Side-chain replacements in a minibinder against a malectin-like domain

The target, from a Brassicaceae malectin-like domain-containing protein: MEWIPIKPDDQYCYYAHFAEIQDLQANETREFNVLWNGVQQSGPFIPRMRIIDTISSMSPQICSGGKCIFQLIRTNRSTLPPLLNALEVYTVVQFPTSETDESDVGAIKNIAATYALNRISWQGDPCVPQQFRWDGLNCNNTDMSMPPRITTLNLSSSGLTGTIAAAIQNLTQLETMQVLTF

The starting minibinder, 67 residues long: MRIEEDGDIVTVEVVDPAGNVYRVRFKRERISDDAILLTEVEARPIRRSSGRSLYIYFPLFYLIFDN

Predicted starting complex, target first:
Amino acid sequence: MEWIPIKPDDQYCYYAHFAEIQDLQANETREFNVLWNGVQQSGPFIPRMRIIDTISSMSPQICSGGKCIFQLIRTNRSTLPPLLNALEVYTVVQFPTSETDESDVGAIKNIAATYALNRISWQGDPCVPQQFRWDGLNCNNTDMSMPPRITTLNLSSSGLTGTIAAAIQNLTQLETMQVLTF
Amino acid sequence: MRIEEDGDIVTVEVVDPAGNVYRVRFKRERISDDAILLTEVEARPIRRSSGRSLYIYFPLFYLIFDN
Repeated sequence: MEWIPIKPDDQYCYYAHFAEIQDLQANETREFNVLWNGVQQSGPFIPRMRIIDTISSMSPQICSGGKCIFQLIRTNRSTLPPLLNALEVYTVVQFPTSETDESDVGAIKNIAATYALNRISWQGDPCVPQQFRWDGLNCNNTDMSMPPRITTLNLSSSGLTGTIAAAIQNLTQLETMQVLTF
Repeated sequence: MRIEEDGDIVTVEVVDPAGNVYRVRFKRERISDDAILLTEVEARPIRRSSGRSLYIYFPLFYLIFDN
């Protein structure tokens, strides 16, 4: 199993789950090594009958060489191919020390209530982590020691009409907005 | 736990290894007779774990063998 990092310094974790679910014959053996980016993580490993064993990365790791690779390689003793019941892969991001400025959070939630916005992307924190920034917002995160601020509000795709919500004035760092359509 | 389906998209609440909770939309694909790949299309953090974790784990993909 392999994939290419979006950025060279992206960090990943894996959780690989194993259980022997077949009744093995007396002449059958299943034994293999688990490799992450060519480095043996565990092994030789023999799945236990109907018992779930999980092999995982202990800490977030970058993938050197521009590719991430998870491999199972059988040993010379193995008569059966490797098995895998499930693999979970996570992108790991170090959490910044600050969430979005509380005044901006209050303002944007008030705006959502005023226009009855029901956007699925508007859950959690508006700016943090940046990968999950709310749709229609841009934020200023340049100083990681300071709370992020909302700098752009674009709701023009929501078909809004009428008056501009008063709570918008509470977004004091706003540089750009498009709220209404006609 | 709620599982919602819309064609080949599955929406699931997922708890990561650090205890953070996400609402995740996966594209579900059968890639072989015995393997299903769930590739993340969209994930939204719902709750952060109560600890001061240095890391947030975002689901990238799940590979499930159902033989």

The site centres on the target strand running from N85 to Q94. The binder's fifth strand pairs with it through backbone hydrogen bonds, and its side chains meet a largely hydrophobic surface that includes target M1, W3, V89, Y90, V92 and V93. Target loops add F95, S121 and F132. All structures here are predicted, and each effect on binding is a computational judgement of the modelled interface, with nothing measured.

1. Should the binder carry R44E and L60P, its predicted affinity falls below that of the start. The model cannot place this design reliably. Binder R44, in the fourth strand, had a salt bridge to target D135, which glutamate would tend to repel. Binder L60 paired with the backbone of target V89, and proline has no amide hydrogen to offer a neighbouring strand. Either change could be responsible.

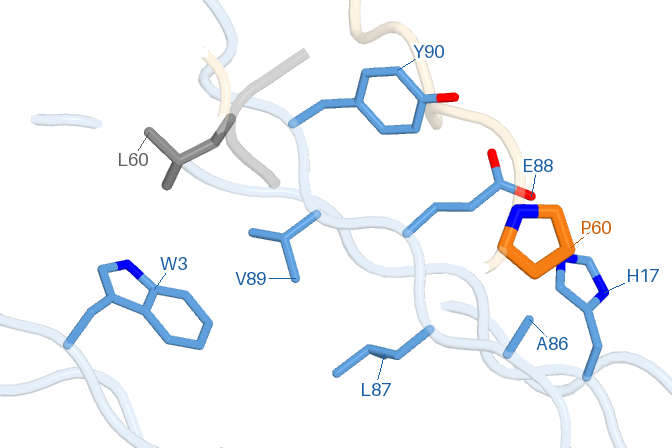
L60P overlaid on the earlier pose, with the old side chain gray, the new one orange, and target residues including W3 and V89 blue. In every panel, a dashed line is a polar contact in that particular model; the description keeps to bonds found in a majority of the models.

2. Under L54V and F65P, the interface is predicted to weaken, and no dependable pose emerges. These positions flank the paired stretch: binder loop residue L54 had a backbone bond to target F95, while binder F65 bonded to target N85 and lay against L84. Proline plausibly frays the pairing, though the valine is not tested separately.

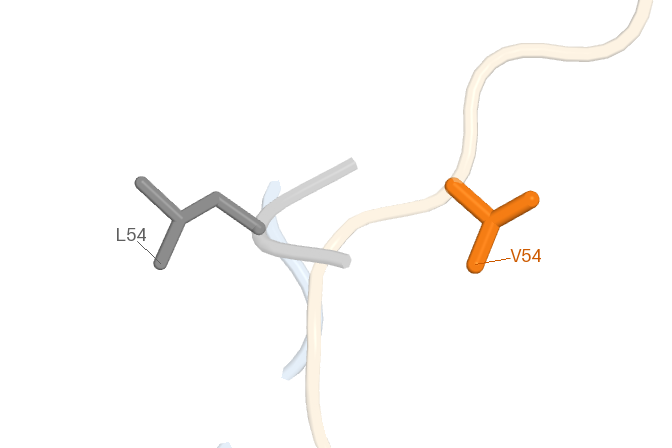
L54V overlaid on the earlier pose, with no target residue near enough to draw.

3. Carrying P45V and I56A, the binder is predicted to bind better than the running best, and both replacements carry forward. Binder V45 still touches target F132, A56 keeps the backbone bond to target V93 and the contact with F95, and binder F58 gains packing against target T91. Valine may suit the fourth strand better than proline, or alanine may let the fifth settle more comfortably.

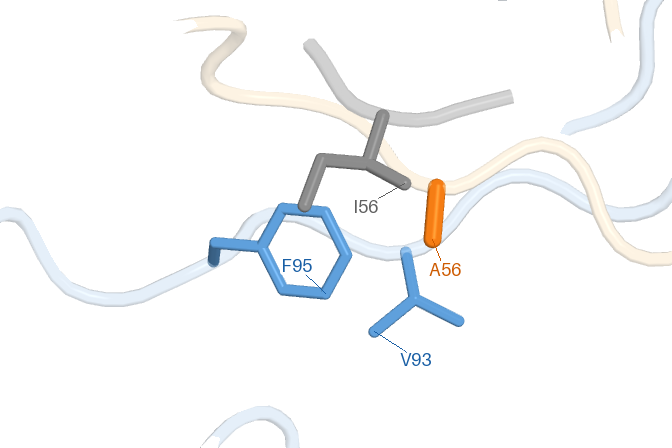
I56A beside target V93 and F95.

4. L37W with R52S probably impairs binding severely, and the prediction settles on no clear arrangement. Binder L37, in the fourth strand, only grazed target M1, and loop residue R52 had no consistent partner. Tryptophan may be too bulky here, but such sparse contacts do not explain so large a loss.

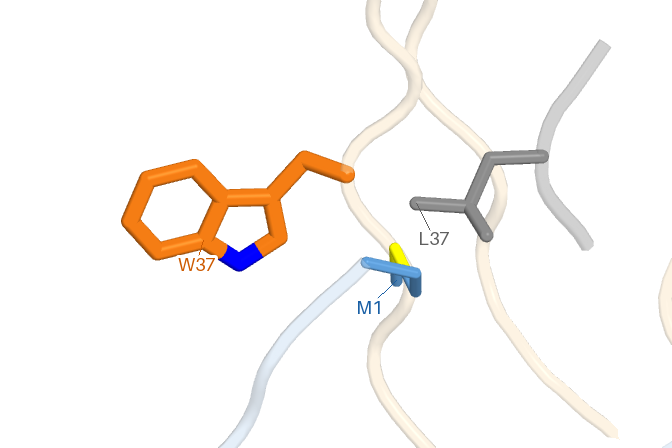
L37W overlaid on the earlier pose near target M1.

5. In the event of Y57T and P59E, predicted affinity drops sharply, leaving no trustworthy pose. In the pairing strand, binder Y57 covered target C13, Y90 and V92, and P59 also rested on target Y90. Threonine cannot span what an aromatic ring does, and glutamate brings charge to the same patch, so lost hydrophobic cover is a reasonable explanation.

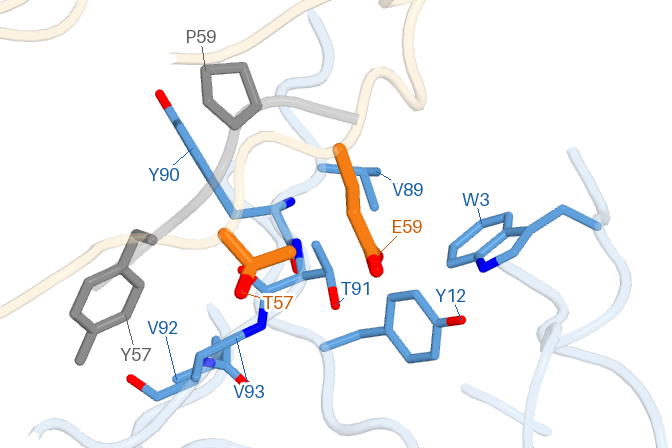
Y57T and P59E overlaid on the earlier pose, by target residues including Y90 and V92.

6. Should the binder carry F61L and L63Y, its computed affinity falls steeply, and its placement becomes uncertain. Binder F61 sat against target M1, W3 and V89, while L63 contributed a backbone bond to target L87. Leucine may underfill the space the ring occupied, or tyrosine may crowd the strand further along.

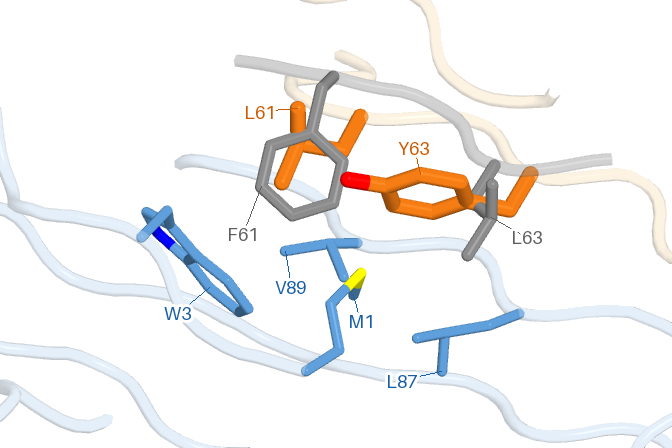
F61L and L63Y with target M1, W3, L87 and V89.

7. Under V45W and P59M, the modelled interface becomes much weaker, with no reliable pose to inspect. Binder V45 touched target F132, and tryptophan needs far more room. Methionine replaces a compact, rigid ring against target Y90 with a flexible chain. Both designs that remove P59 fare badly, but each carries another replacement.

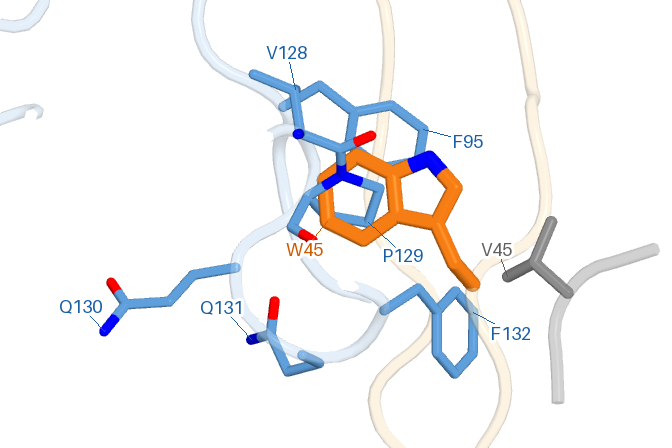
V45W overlaid on the earlier pose, near target F95 and V128 through F132.

8. A56F with F58E makes about no difference to predicted binding, so the running best stays. Both positions keep their backbone bonds. Binder F56 reaches beyond target F95 to P129 and F132, while E58 gives up the packing that F58 had with target T91, Q131 and F132. A gain at one position may offset a loss at the other.

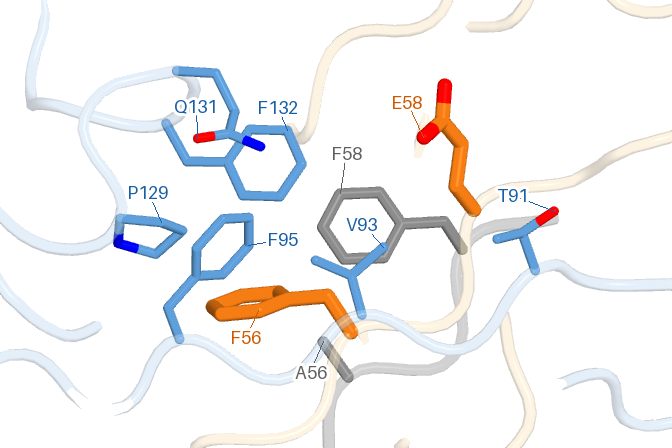
A56F and F58E among target T91, F95, P129, Q131 and F132.

9. Carrying F58L and L60N, the binder is expected to bind better than the running best, and both replacements are kept. Binder L58 lies against target V93 and F132. Binder N60 gives up leucine's contacts with target W3 and Y12, but touches V89 and Y90 and adds a hydrogen bond to T91. Backbone pairing survives at both positions. A small polar side chain seems well matched to the nearby threonine, although the leucine may share the credit.

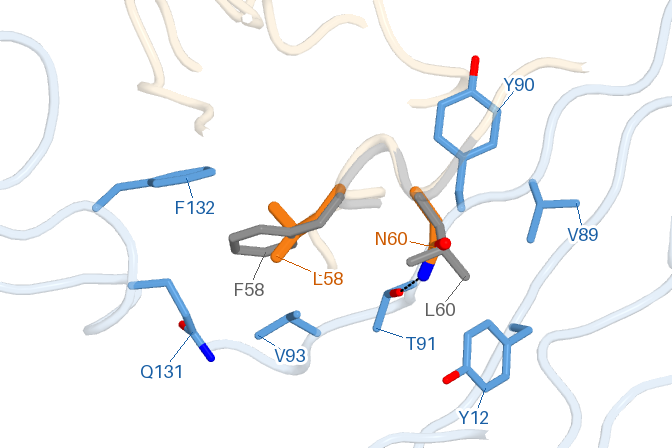
F58L and L60N with target residues including V89, Y90, T91, V93 and F132.

10. In the event of Y22W and V45I, predicted affinity increases greatly, and this design becomes the running best. Binder W22, in the third strand, meets target F132 as tyrosine did, but with a broader ring system. Binder position 45 switches from target F132 to F95, and binder L58 loses its contacts with target V93 and F132. The two larger side chains may cover the target's loop phenylalanines better between them.

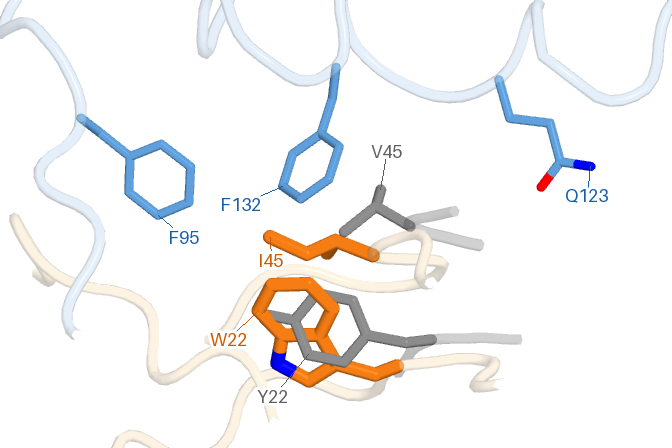
V45I and Y22W with target F95, Q123 and F132.

11. Should the binder carry A56M and N67V, its predicted affinity falls. Binder M56 keeps alanine's contacts and adds target P129, and the terminal V67 rests on target I21, which asparagine only brushed. However, binder I45 loses target F95. The longer side chain at 56 may displace packing that matters more than the additions.

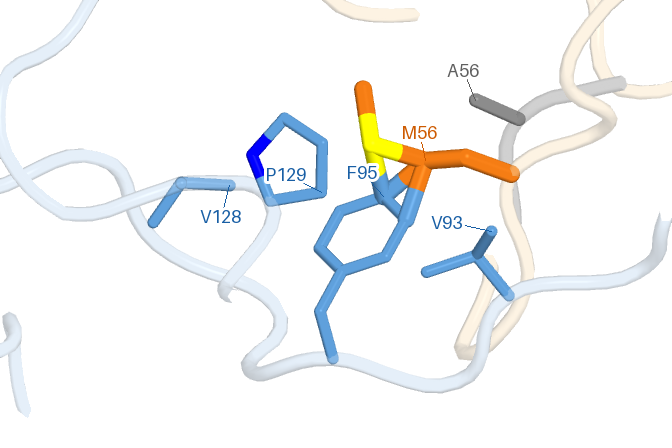
A56M with target V93, F95, V128 and P129.

12. Under R48Y and A56R, the computed interface becomes far weaker, and the binder has no well-defined position. Binder loop residue R48 lay against target F95 and formed a salt bridge with E99, a bridge tyrosine cannot make. Arginine at 56 would also put a long, charged group beside hydrophobic target V93 and F95. Both may contribute.

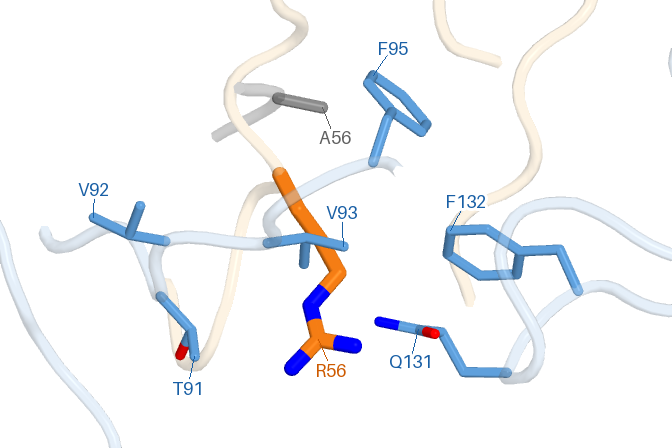
A56R overlaid on the earlier pose, by target residues including V93, F95 and F132.

13. Carrying R48V and L63D, the binder is predicted to bind far worse than the running best, again without a credible pose. Valine removes the charge that paired with target E99. Binder L63 bonded to the backbone of target L87; aspartate could do so in principle, but it is a poor strand former and would bring charge near that leucine.

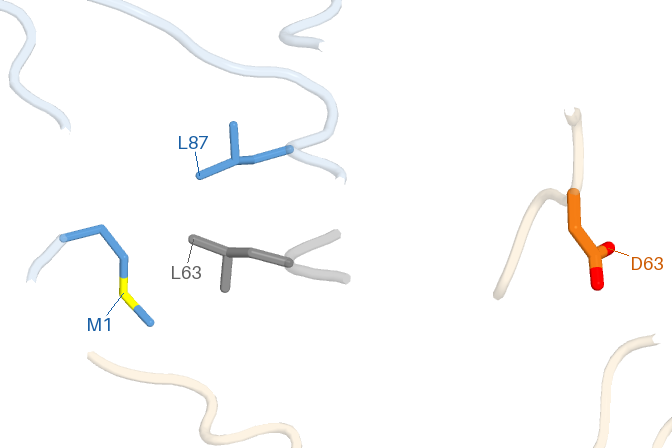
L63D overlaid on the earlier pose near target M1 and L87.

14. R44E with A56F probably impairs binding greatly, and the modelled pose shifts. Binder R44 touched target S121, whereas E44 finds no lasting partner. Binder F56 keeps alanine's contacts and reaches target P129, but binder I45 and R48 both come away from target F95. This echoes design 11, although phenylalanine was tolerated in design 8, so any cost of bulk at 56 seems to depend on its neighbours.

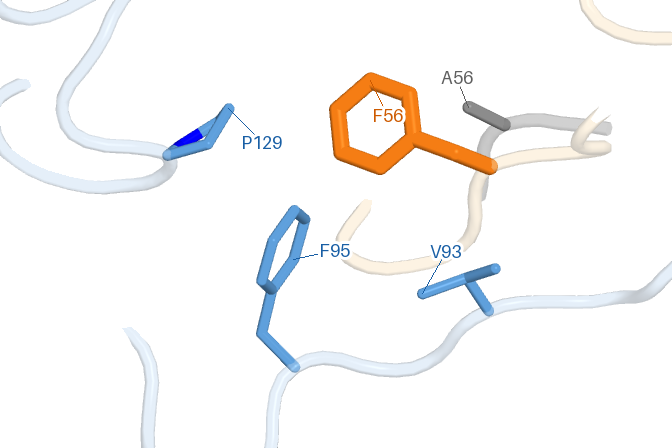
A56F with target V93, F95 and P129, the earlier binder overlaid on the new pose.

15. In the event of F61W and F65G, affinity is expected to decrease. Binder W61 keeps the contacts with target M1, W3, L87 and V89. Binder G65 keeps its backbone bond but loses the packing against target L84 and N85. That loss and glycine's flexibility are the likelier causes, though tryptophan cannot be ruled out.

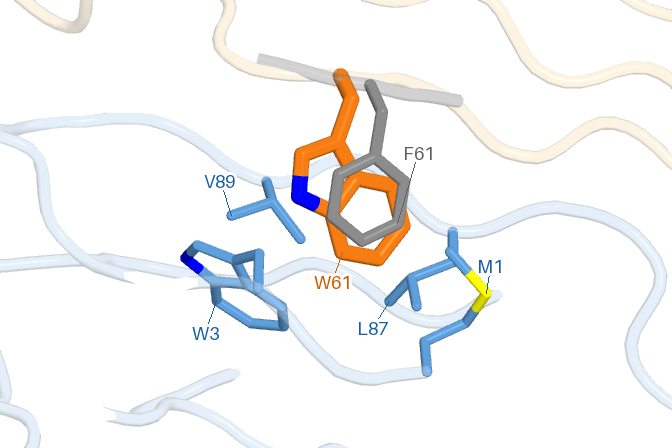
F61W with target M1, W3, L87 and V89.

The best overall is design 10, which carries Y22W, P45I, I56A, F58L and L60N relative to the start. It is predicted to bind far better than the start, with a confidently modelled interface.

Its sequence: MRIEEDGDIVTVEVVDPAGNVWRVRFKRERISDDAILLTEVEARIIRRSSGRSLYAYLPNFYLIFDN

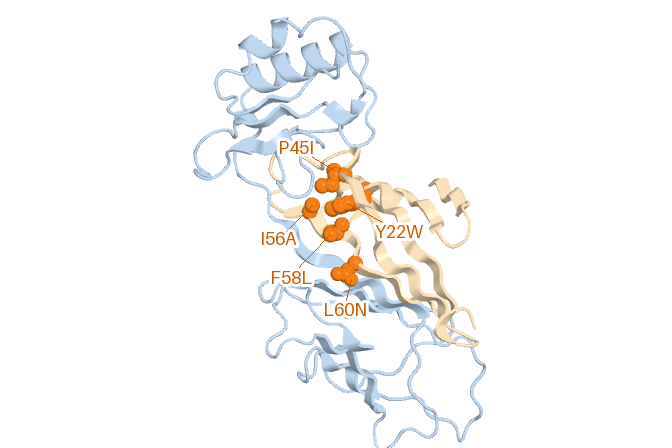
The final complex, with the target pale blue, the binder pale orange, and side chains that differ from the start as orange spheres.

The predictions favor a binder whose residues 54 to 65 pair with the target backbone from F95 to N85. Along this stretch, the best design has aromatic Y55, Y57 and Y62 over the target face bearing Y90 and V92, with P59 beside them. Binder F61 meets target M1 and W3, and binder F65 meets target L84. Between these, the favored combination is a small A56, an aliphatic L58 and a polar N60 that hydrogen bonds to target T91.

Beyond that strand, the predictions favor a large aromatic at binder 22 for target F132, a branched hydrophobe at 45 for target F95, and arginines at 44 and 48 for target S121 and E99, respectively. They argue against proline at binder 60 or 65, stripping the rings from 57, 61 or 65, acids at 44, 59 or 63, and bulk at 56 that comes at the expense of packing on target F95. Every design changes two residues at once, so each single-position preference remains an inference.